Antibody substitutions against ribosomal protein uS17

The target is small ribosomal subunit protein uS17 from Leptonema illini: MKERNKNLRIVQGRVVSDAMDKTRVILLETFYTHPKFRKIVKVSRRLKIHDERNESKKDDIVQAVETRPLSRQKRHRLFKIIQRGQI

The starting Fv, numbered sequentially along each chain: VH: DVQLQESGPSLVKPSQTLSLTCSVTGDSITSGYWSWIRKFPGNRLEYMGYVSYSGDTGYNPSLKSRISITRDTSKNQYYLDLNSVTTEDTATYYCANHLGKYWGQGTLVTVSA VL: DIVLTQSPATLSVTPGNSVSLSCRASQSVGQFLHWYQQKSHESPRLLIKYALLRASGIPSRFRGRGRGTRFRLSINSVETEDFGMYFCQQSGYDLETFGGGTKLEIK

Here is the predicted structure of the unmutated complex.
Amino acid sequence: MKERNKNLRIVQGRVVSDAMDKTRVILLETFYTHPKFRKIVKVSRRLKIHDERNESKKDDIVQAVETRPLSRQKRHRLFKIIQRGQI
Amino acid sequence: DVQLQESGPSLVKPSQTLSLTCSVTGDSITSGYWSWIRKFPGNRLEYMGYVSYSGDTGYNPSLKSRISITRDTSKNQYYLDLNSVTTEDTATYYCANHLGKYWGQGTLVTVSA
Amino acid sequence: DIVLTQSPATLSVTPGNSVSLSCRASQSVGQFLHWYQQKSHESPRLLIKYALLRASGIPSRFRGRGRGTRFRLSINSVETEDFGMYFCQQSGYDLETFGGGTKLEIK
């Protein structure tokens, strides 16, 4: 409930698929400095999120928050669209 | 090129409402999150709140009883109202987009009798 | 609230020397830690986003590192234009917060 959760922990990624009803696949990117080569390395993983109103579209940058499992693969819901994709 | 510009009074009396406007050019306020941030004397920054592309708002809990952020999409402007101000609300007020790539130049608002 | 503690509060340096500024978060913010510079009479300027990535137009002498609760901003070979305030900001939670700042001043 909203009144109990004032500081929600955010995950953030780019929408890479909006093909499914009320479901988006987002790409989570993390970065680290490779200890041997001392360059920034990008690590990506995919996450399914629930988008009840089908608000987000491919290439949007979105934030999601953890929620009760809605399926085996959906444990997050859309929180904010922080940047619309171009086009 | 995205530009933000604050406007409003520079002097407000205690107990009144502080009202500011942010005019945005170069992007639509329906395409992201738009924030108010203030800087107190002594260089402390405080995130005040935002209005989203859909009109949803989020406020700093310390301000929630006094703050209102609204928008007018036809003018591409968004607004800050801060009620019942005291001298502790004296600060430079900034509008900014999410992640702070674009900031207005800031407007000093002094709260004084 | 997520408290960001910046240290030191003031750092005096001779141009040409290198410095490192610290930001510590009271809880993990993952990679959602950003660095700003603010010179006198200017708006804040985004330097580093997501702990590691320089913003567009930022010189390579600025470098960010860290993840979770401990973050650093390094400035190699400080130039006279670099003096001013430096702030960290977190966006890993709904309520964004700023650190108290580090003043970089000429020695």

All structures and binding effects here are computed, and none is measured.

1. Problem: What do VL S28Y in CDR-L1 and VL G92M in CDR-L3 do to the starting design? Solution: The mutant is predicted to bind worse. In the start, VL S28 grazes target R9, and VL G92 forms a backbone hydrogen bond with target I10. The mutant has no reliable pose, so its contacts cannot explain the loss.

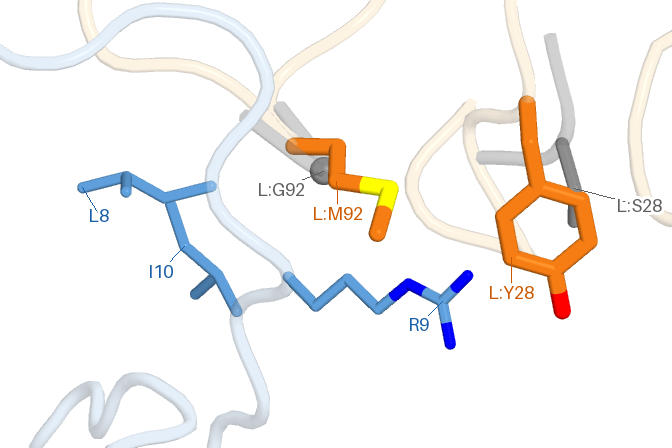
VL G92M and S28Y near target L8, R9 and I10, with old side chains gray, new ones orange and target residues blue. The close-ups each come from a single predicted structure, whose polar contacts are dashed; the text follows the consensus of the predictions, so the two can differ.

2. Problem: What about VL L53M in CDR-L2 with VL G92I? Solution: Predicted binding is again worse than the start's. VL L53 normally rests against target F31 and I40, but this mutant cannot be placed with confidence. Both mutants so far add bulk at VL 92, which may hinder the backbone's close approach to target I10.

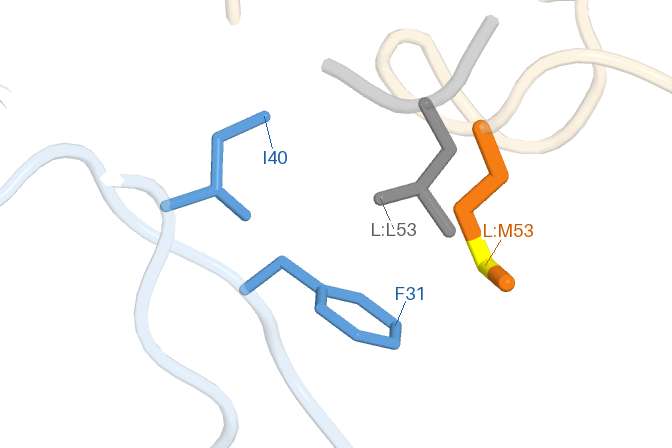
VL L53M beside target F31 and I40.

3. Problem: How do VH Y33E in CDR-H1 and VH Y53T in CDR-H2 fare? Solution: They are predicted to bind far better, and this mutant becomes the current lead. VH Y33 lay against target K80, I81 and I82; glutamate forms a salt bridge with K80 and a backbone hydrogen bond with I82. VH Y53 leaned on target I81; threonine also hydrogen-bonds to its backbone and reaches Q83 and R84. VH S31 gains a backbone bond with target R84. Smaller polar side chains plausibly let the loops settle along this strand, though neither substitution is tested alone.

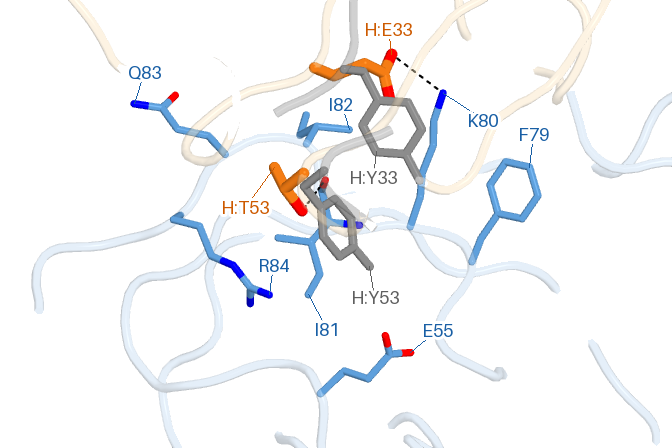
VH Y33E and Y53T along target F79 to R84.

4. Problem: What happens when VH G32S in CDR-H1 and VH S52D in CDR-H2 are added? Solution: Predicted binding is about the same, so the current lead stays. VH 32 only brushes target I82 and Q83 either way. VH 52 goes from skimming target I81 to contacting K80 and forming a salt bridge with R4. An attractive new contact need not bring a net gain.

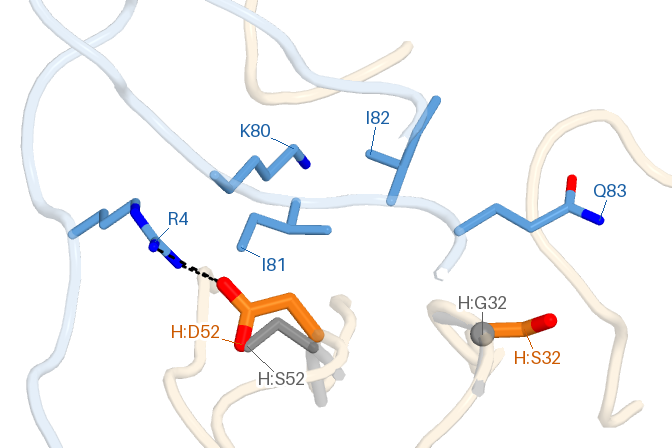
VH S52D and G32S near target R4 and K80 to Q83.

5. Problem: What follows from VL F32G in CDR-L1 with VL L53S? Solution: The model has this mutant binding worse than the current lead. Glycine gives up the ring's contacts with target V11 and Q12, while serine keeps target F31 but loses I40. The pose shifts, and polar contacts gained elsewhere apparently fail to make up for the lost packing.

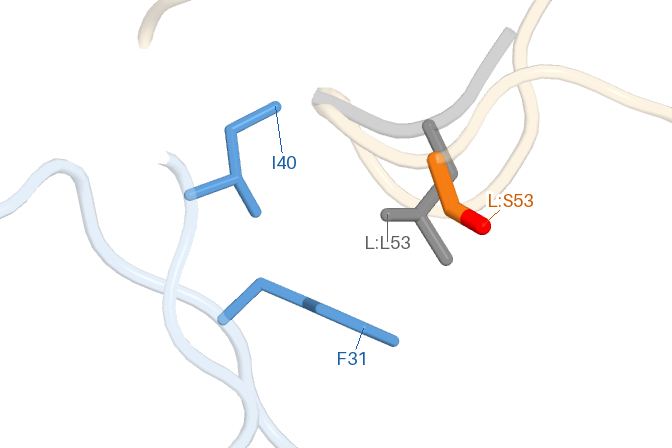
VL L53S beside target F31 and I40.

6. Problem: What if VH T53Y restores the tyrosine, alongside VL L53Q? Solution: Binding is predicted to be far worse. Tyrosine still touches target I81 and R84 but loses the hydrogen bond to the I81 backbone, and VH E33 loses its backbone bond with target I82. Glutamine leaves target I40 and scarcely reaches F31. Either side could account for the drop.

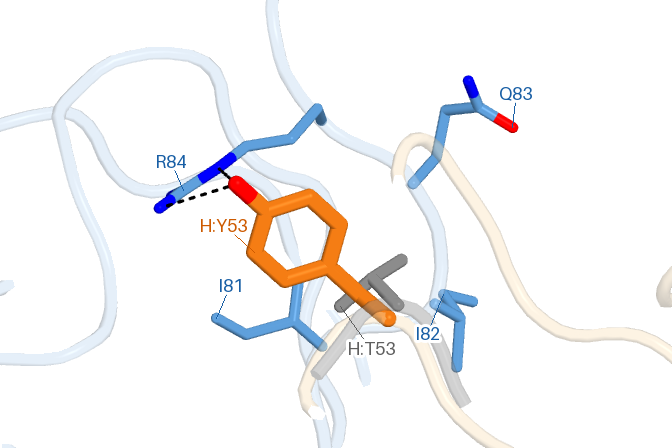
VH T53Y beside target I81 to R84.

7. Problem: How does VH G32S do with VH L99G in CDR-H3? Solution: This mutant is predicted to bind better and becomes the current lead. VH 32 remains at the fringe of target I82 and Q83, and VH 99 has no lasting target contact before or after. The contacts do not explain the gain.

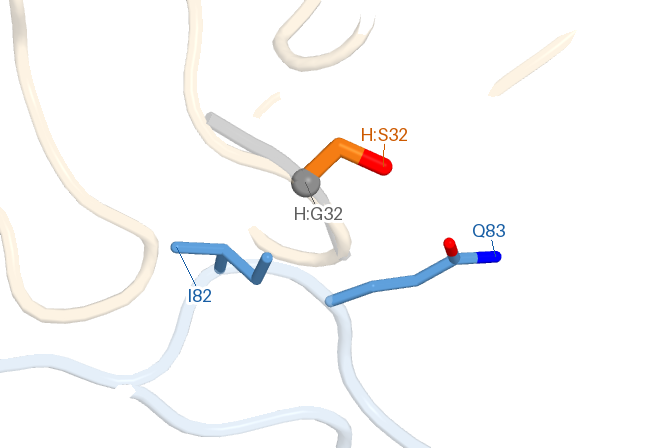
VH G32S near target I82 and Q83.

8. Problem: What is the effect of VL L53E with VL Y93A in CDR-L3? Solution: Far worse binding is predicted. Glutamate retains only a faint touch on target F31 and none on I40. VL Y93 spread across target N7, L8 and R9, whereas alanine just grazes L8 and I10. Neighboring VL D94 also loses its backbone bond with target L8. Both substitutions remove packing surface, a likely cost.

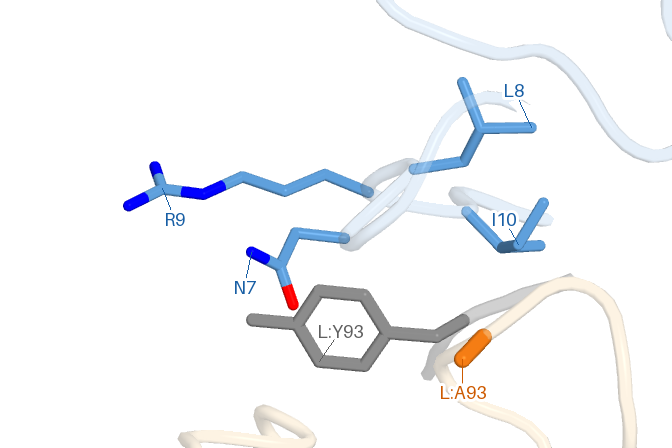
VL Y93A beside target N7 to I10.

9. Problem: How do VL S28H, L53M and G92A work together? Solution: The trio is predicted to bind worse than the current lead. Histidine grazes target R9 as serine did, methionine keeps target F31 and I40, and alanine preserves the backbone bond with target I10. Elsewhere, VH T53 leaves target R84 while other contacts form, so no clear cause emerges.

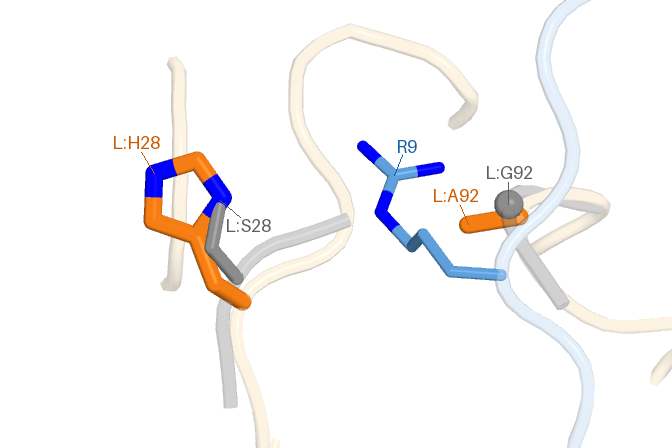
VL G92A and S28H near target R9.

10. Problem: What comes of VL Y50E in CDR-L2 with VL L95I in CDR-L3? Solution: The prediction is worse binding. The tyrosine's hydrogen bond to target Q12 disappears, and glutamate sits loosely by target F31 and E29, where a like charge may be unwelcome. Isoleucine loses a light touch on target N7, and VL D94 loses its backbone bond with target L8.

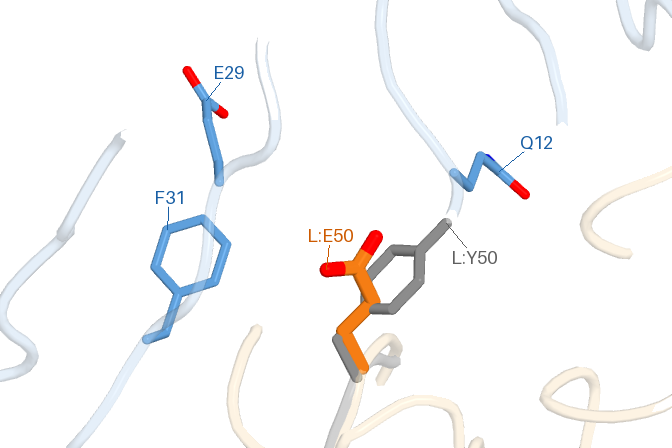
VL Y50E near target Q12, E29 and F31.

11. Problem: What about VH S32L, VL S28Y and, in CDR-L2, VL L52H? Solution: Together they are predicted to bind far worse. In the current lead, both serines lie at the margin of the interface, while VL L52 sits against target F31 and Y32. Histidine may suit that aromatic patch less well, but without a dependable pose the cause stays open.

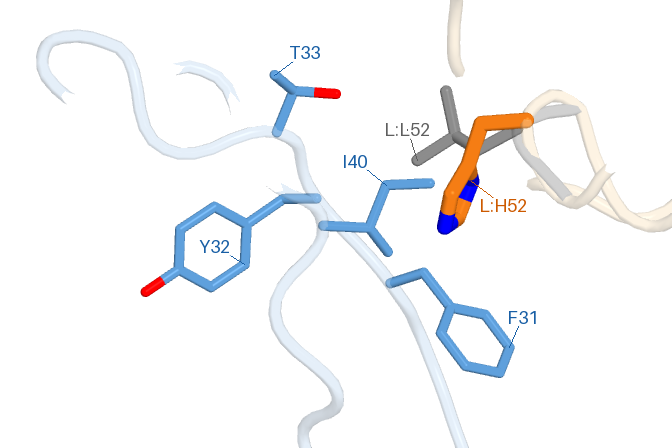
VL L52H, overlaid on the earlier design's pose, near target F31, Y32, T33 and I40.

12. Problem: How does VH S52D fare with VH K101V in CDR-H3 and VL E96H in CDR-L3? Solution: Predicted binding is better, making this the current lead. VH D52 again replaces a faint touch on target I81 with K80 contact and a salt bridge to R4. VH Y50 gains a hydrogen bond to target K80, and VH D56 engages target M1 and K2. The other substituted positions make no steady target contact. Since VH S52D brought no gain when paired with VH G32S, the credit belongs to the combination.

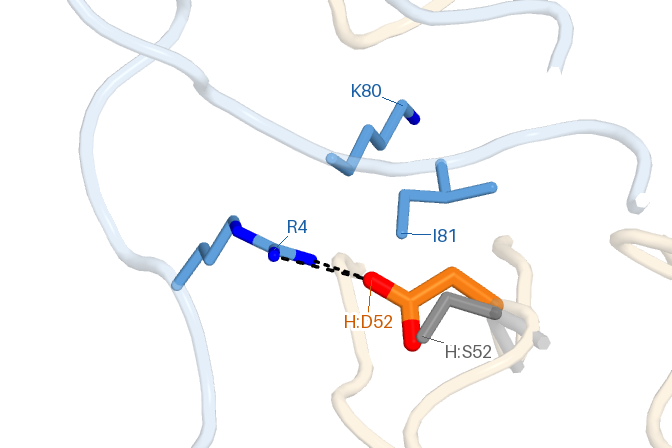
VH S52D near target R4, K80 and I81.

13. Problem: What do VL Q31K and F32V do in CDR-L1? Solution: The mutant is expected to bind far worse. In the current lead, VL Q31 hydrogen-bonds to the backbone of target F31, and VL F32 covers target I10 and Q12. No trustworthy pose emerges, though a need for bulk at VL 32 would fit both valine and the earlier glycine.

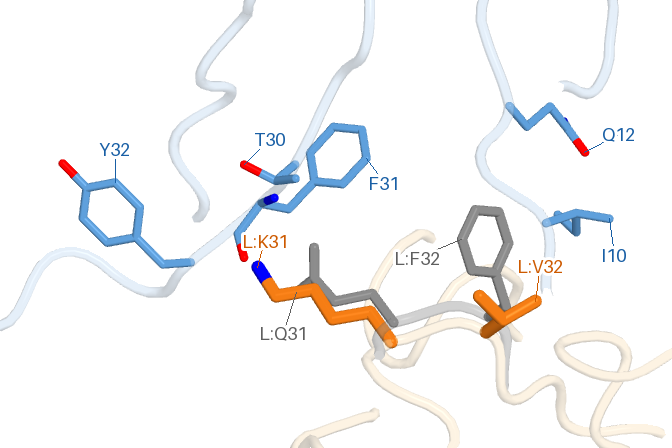
VL F32V and Q31K, overlaid on the earlier design's pose, near target I10, Q12 and T30 to Y32.

14. Problem: What results from VH S31A in CDR-H1 with VH D56Y in CDR-H2? Solution: Predicted binding hardly changes, and the current lead stands. Alanine keeps the backbone bond with target R84 but loses the hydrogen bond to Q83. Tyrosine gives up target M1, the hydrogen bond to K2 and the salt bridge with R4. It lies against K2 and R4 instead, which may compensate.

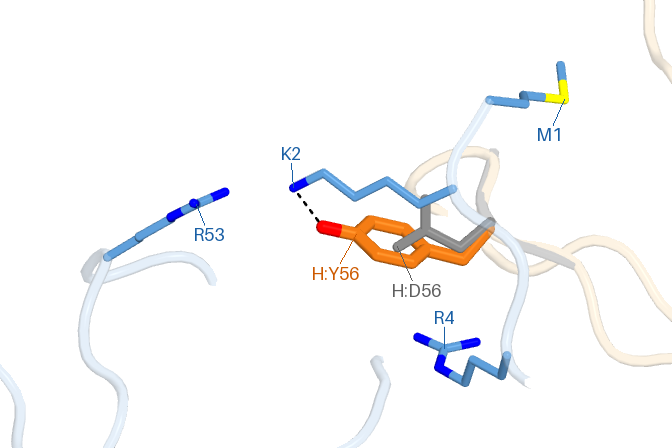
VH D56Y near target M1, K2 and R4.

15. Problem: And VH D56N with VL L53F? Solution: This pair is predicted to bind far worse. Asparagine loses the salt bridge with target R4 and only skims K2, offering neither aspartate's charge nor tyrosine's broad surface. Phenylalanine still meets target F31 and I40, but VL Y50 loses contact with F31. Either substitution could be responsible.

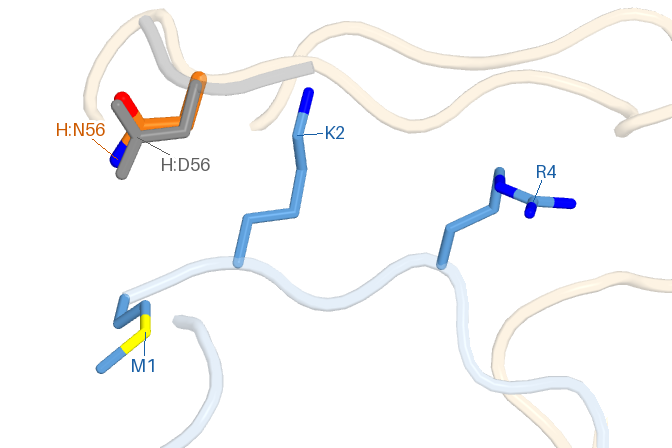
VH D56N near target M1, K2 and R4.

16. Problem: What happens with VH S32T, VH H98L in CDR-H3 and VL G92V? Solution: Predicted binding is far worse. In the current lead, VH S32 hydrogen-bonds to target Q83, VH H98 rests on target I82, and VL G92 pairs with the target I10 backbone. As with the other bulky residues at VL 92, the pose is uncertain, although the VH substitutions may contribute.

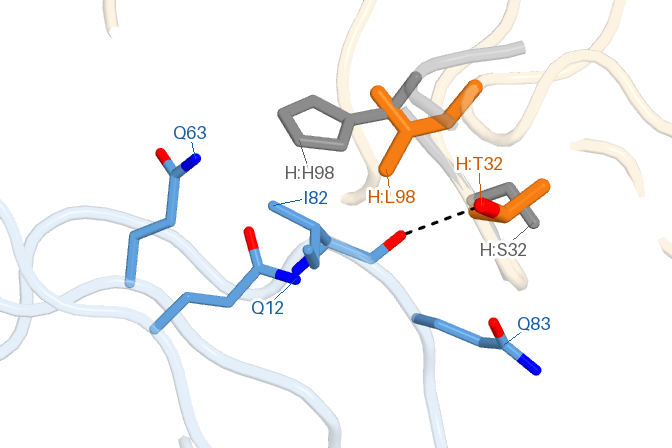
VH S32T and H98L near target Q12, Q63, I82 and Q83.

17. Problem: How do VH S54K and Y59Q in CDR-H2 fare? Solution: The mutant is predicted to bind about as well as the current lead, which stays. Lysine turns a passing touch on target E55 into a salt bridge. Glutamine keeps the contact with target E3 and adds a hydrogen bond, while VH D56 loses target M1. Such polar gains may only repay the cost of displacing water.

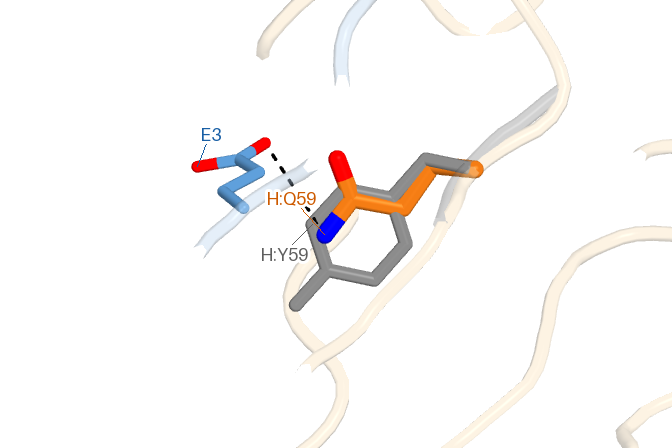
VH Y59Q beside target E3.

18. Problem: What about VH S32I with VH Y59L? Solution: Worse binding is predicted. Isoleucine touches target Q83 but cannot make serine's hydrogen bond, and VH S31 loses its own bond to Q83. Leucine leaves target E3 and just brushes M1. VL R63 also comes near the like-charged target R38. Hydrophobic side chains seem poorly matched to these polar partners.

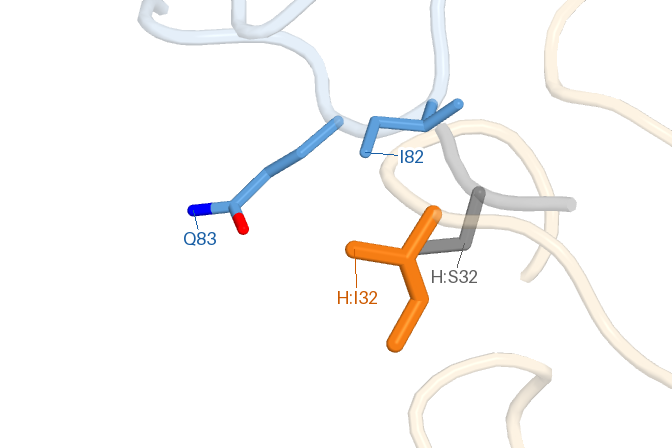
VH S32I near target I82 and Q83.

The best design is mutant 12, which has a confidently modelled interface and is predicted to bind far better than the start. It carries VH G32S, Y33E, S52D, Y53T, L99G and K101V, plus VL E96H: VH: DVQLQESGPSLVKPSQTLSLTCSVTGDSITSSEWSWIRKFPGNRLEYMGYVDTSGDTGYNPSLKSRISITRDTSKNQYYLDLNSVTTEDTATYYCANHGGVYWGQGTLVTVSA VL: DIVLTQSPATLSVTPGNSVSLSCRASQSVGQFLHWYQQKSHESPRLLIKYALLRASGIPSRFRGRGRGTRFRLSINSVETEDFGMYFCQQSGYDLHTFGGGTKLEIK

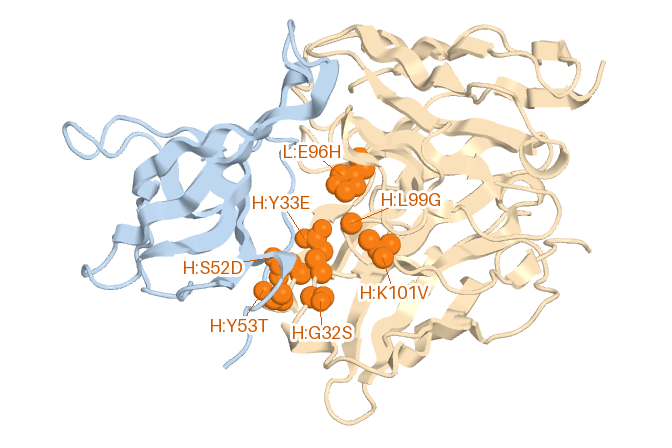
The final complex, with the target pale blue, the binder pale orange and side chains that differ from the start as orange spheres.

What does this target want from a binder? Because substitutions always come in groups, preferences at single positions are inferences. On VH, the predictions favor compact polar side chains along target K80 to R84: VH E33 to pair with K80, VH T53 to bond with the I81 backbone, and VH S32 for Q83. Acidic VH D52 and D56 suit target R4, although tyrosine appears tolerable at VH 56.

On VL, the predictions favor keeping the original contacts. Leucines at VL 52 and 53 cover target F31, Y32 and I40. Aromatic rings at VL 32, 50 and 93 meet target Q12 and N7 to I10. VL G92 and D94 pair with the target backbone, and D94 also reaches K80. The predictions argue against bulk at VL 92, large hydrophobic residues at VH 32, stripping the VL rings, or replacing VL L53. An added salt bridge is no guarantee of better predicted binding.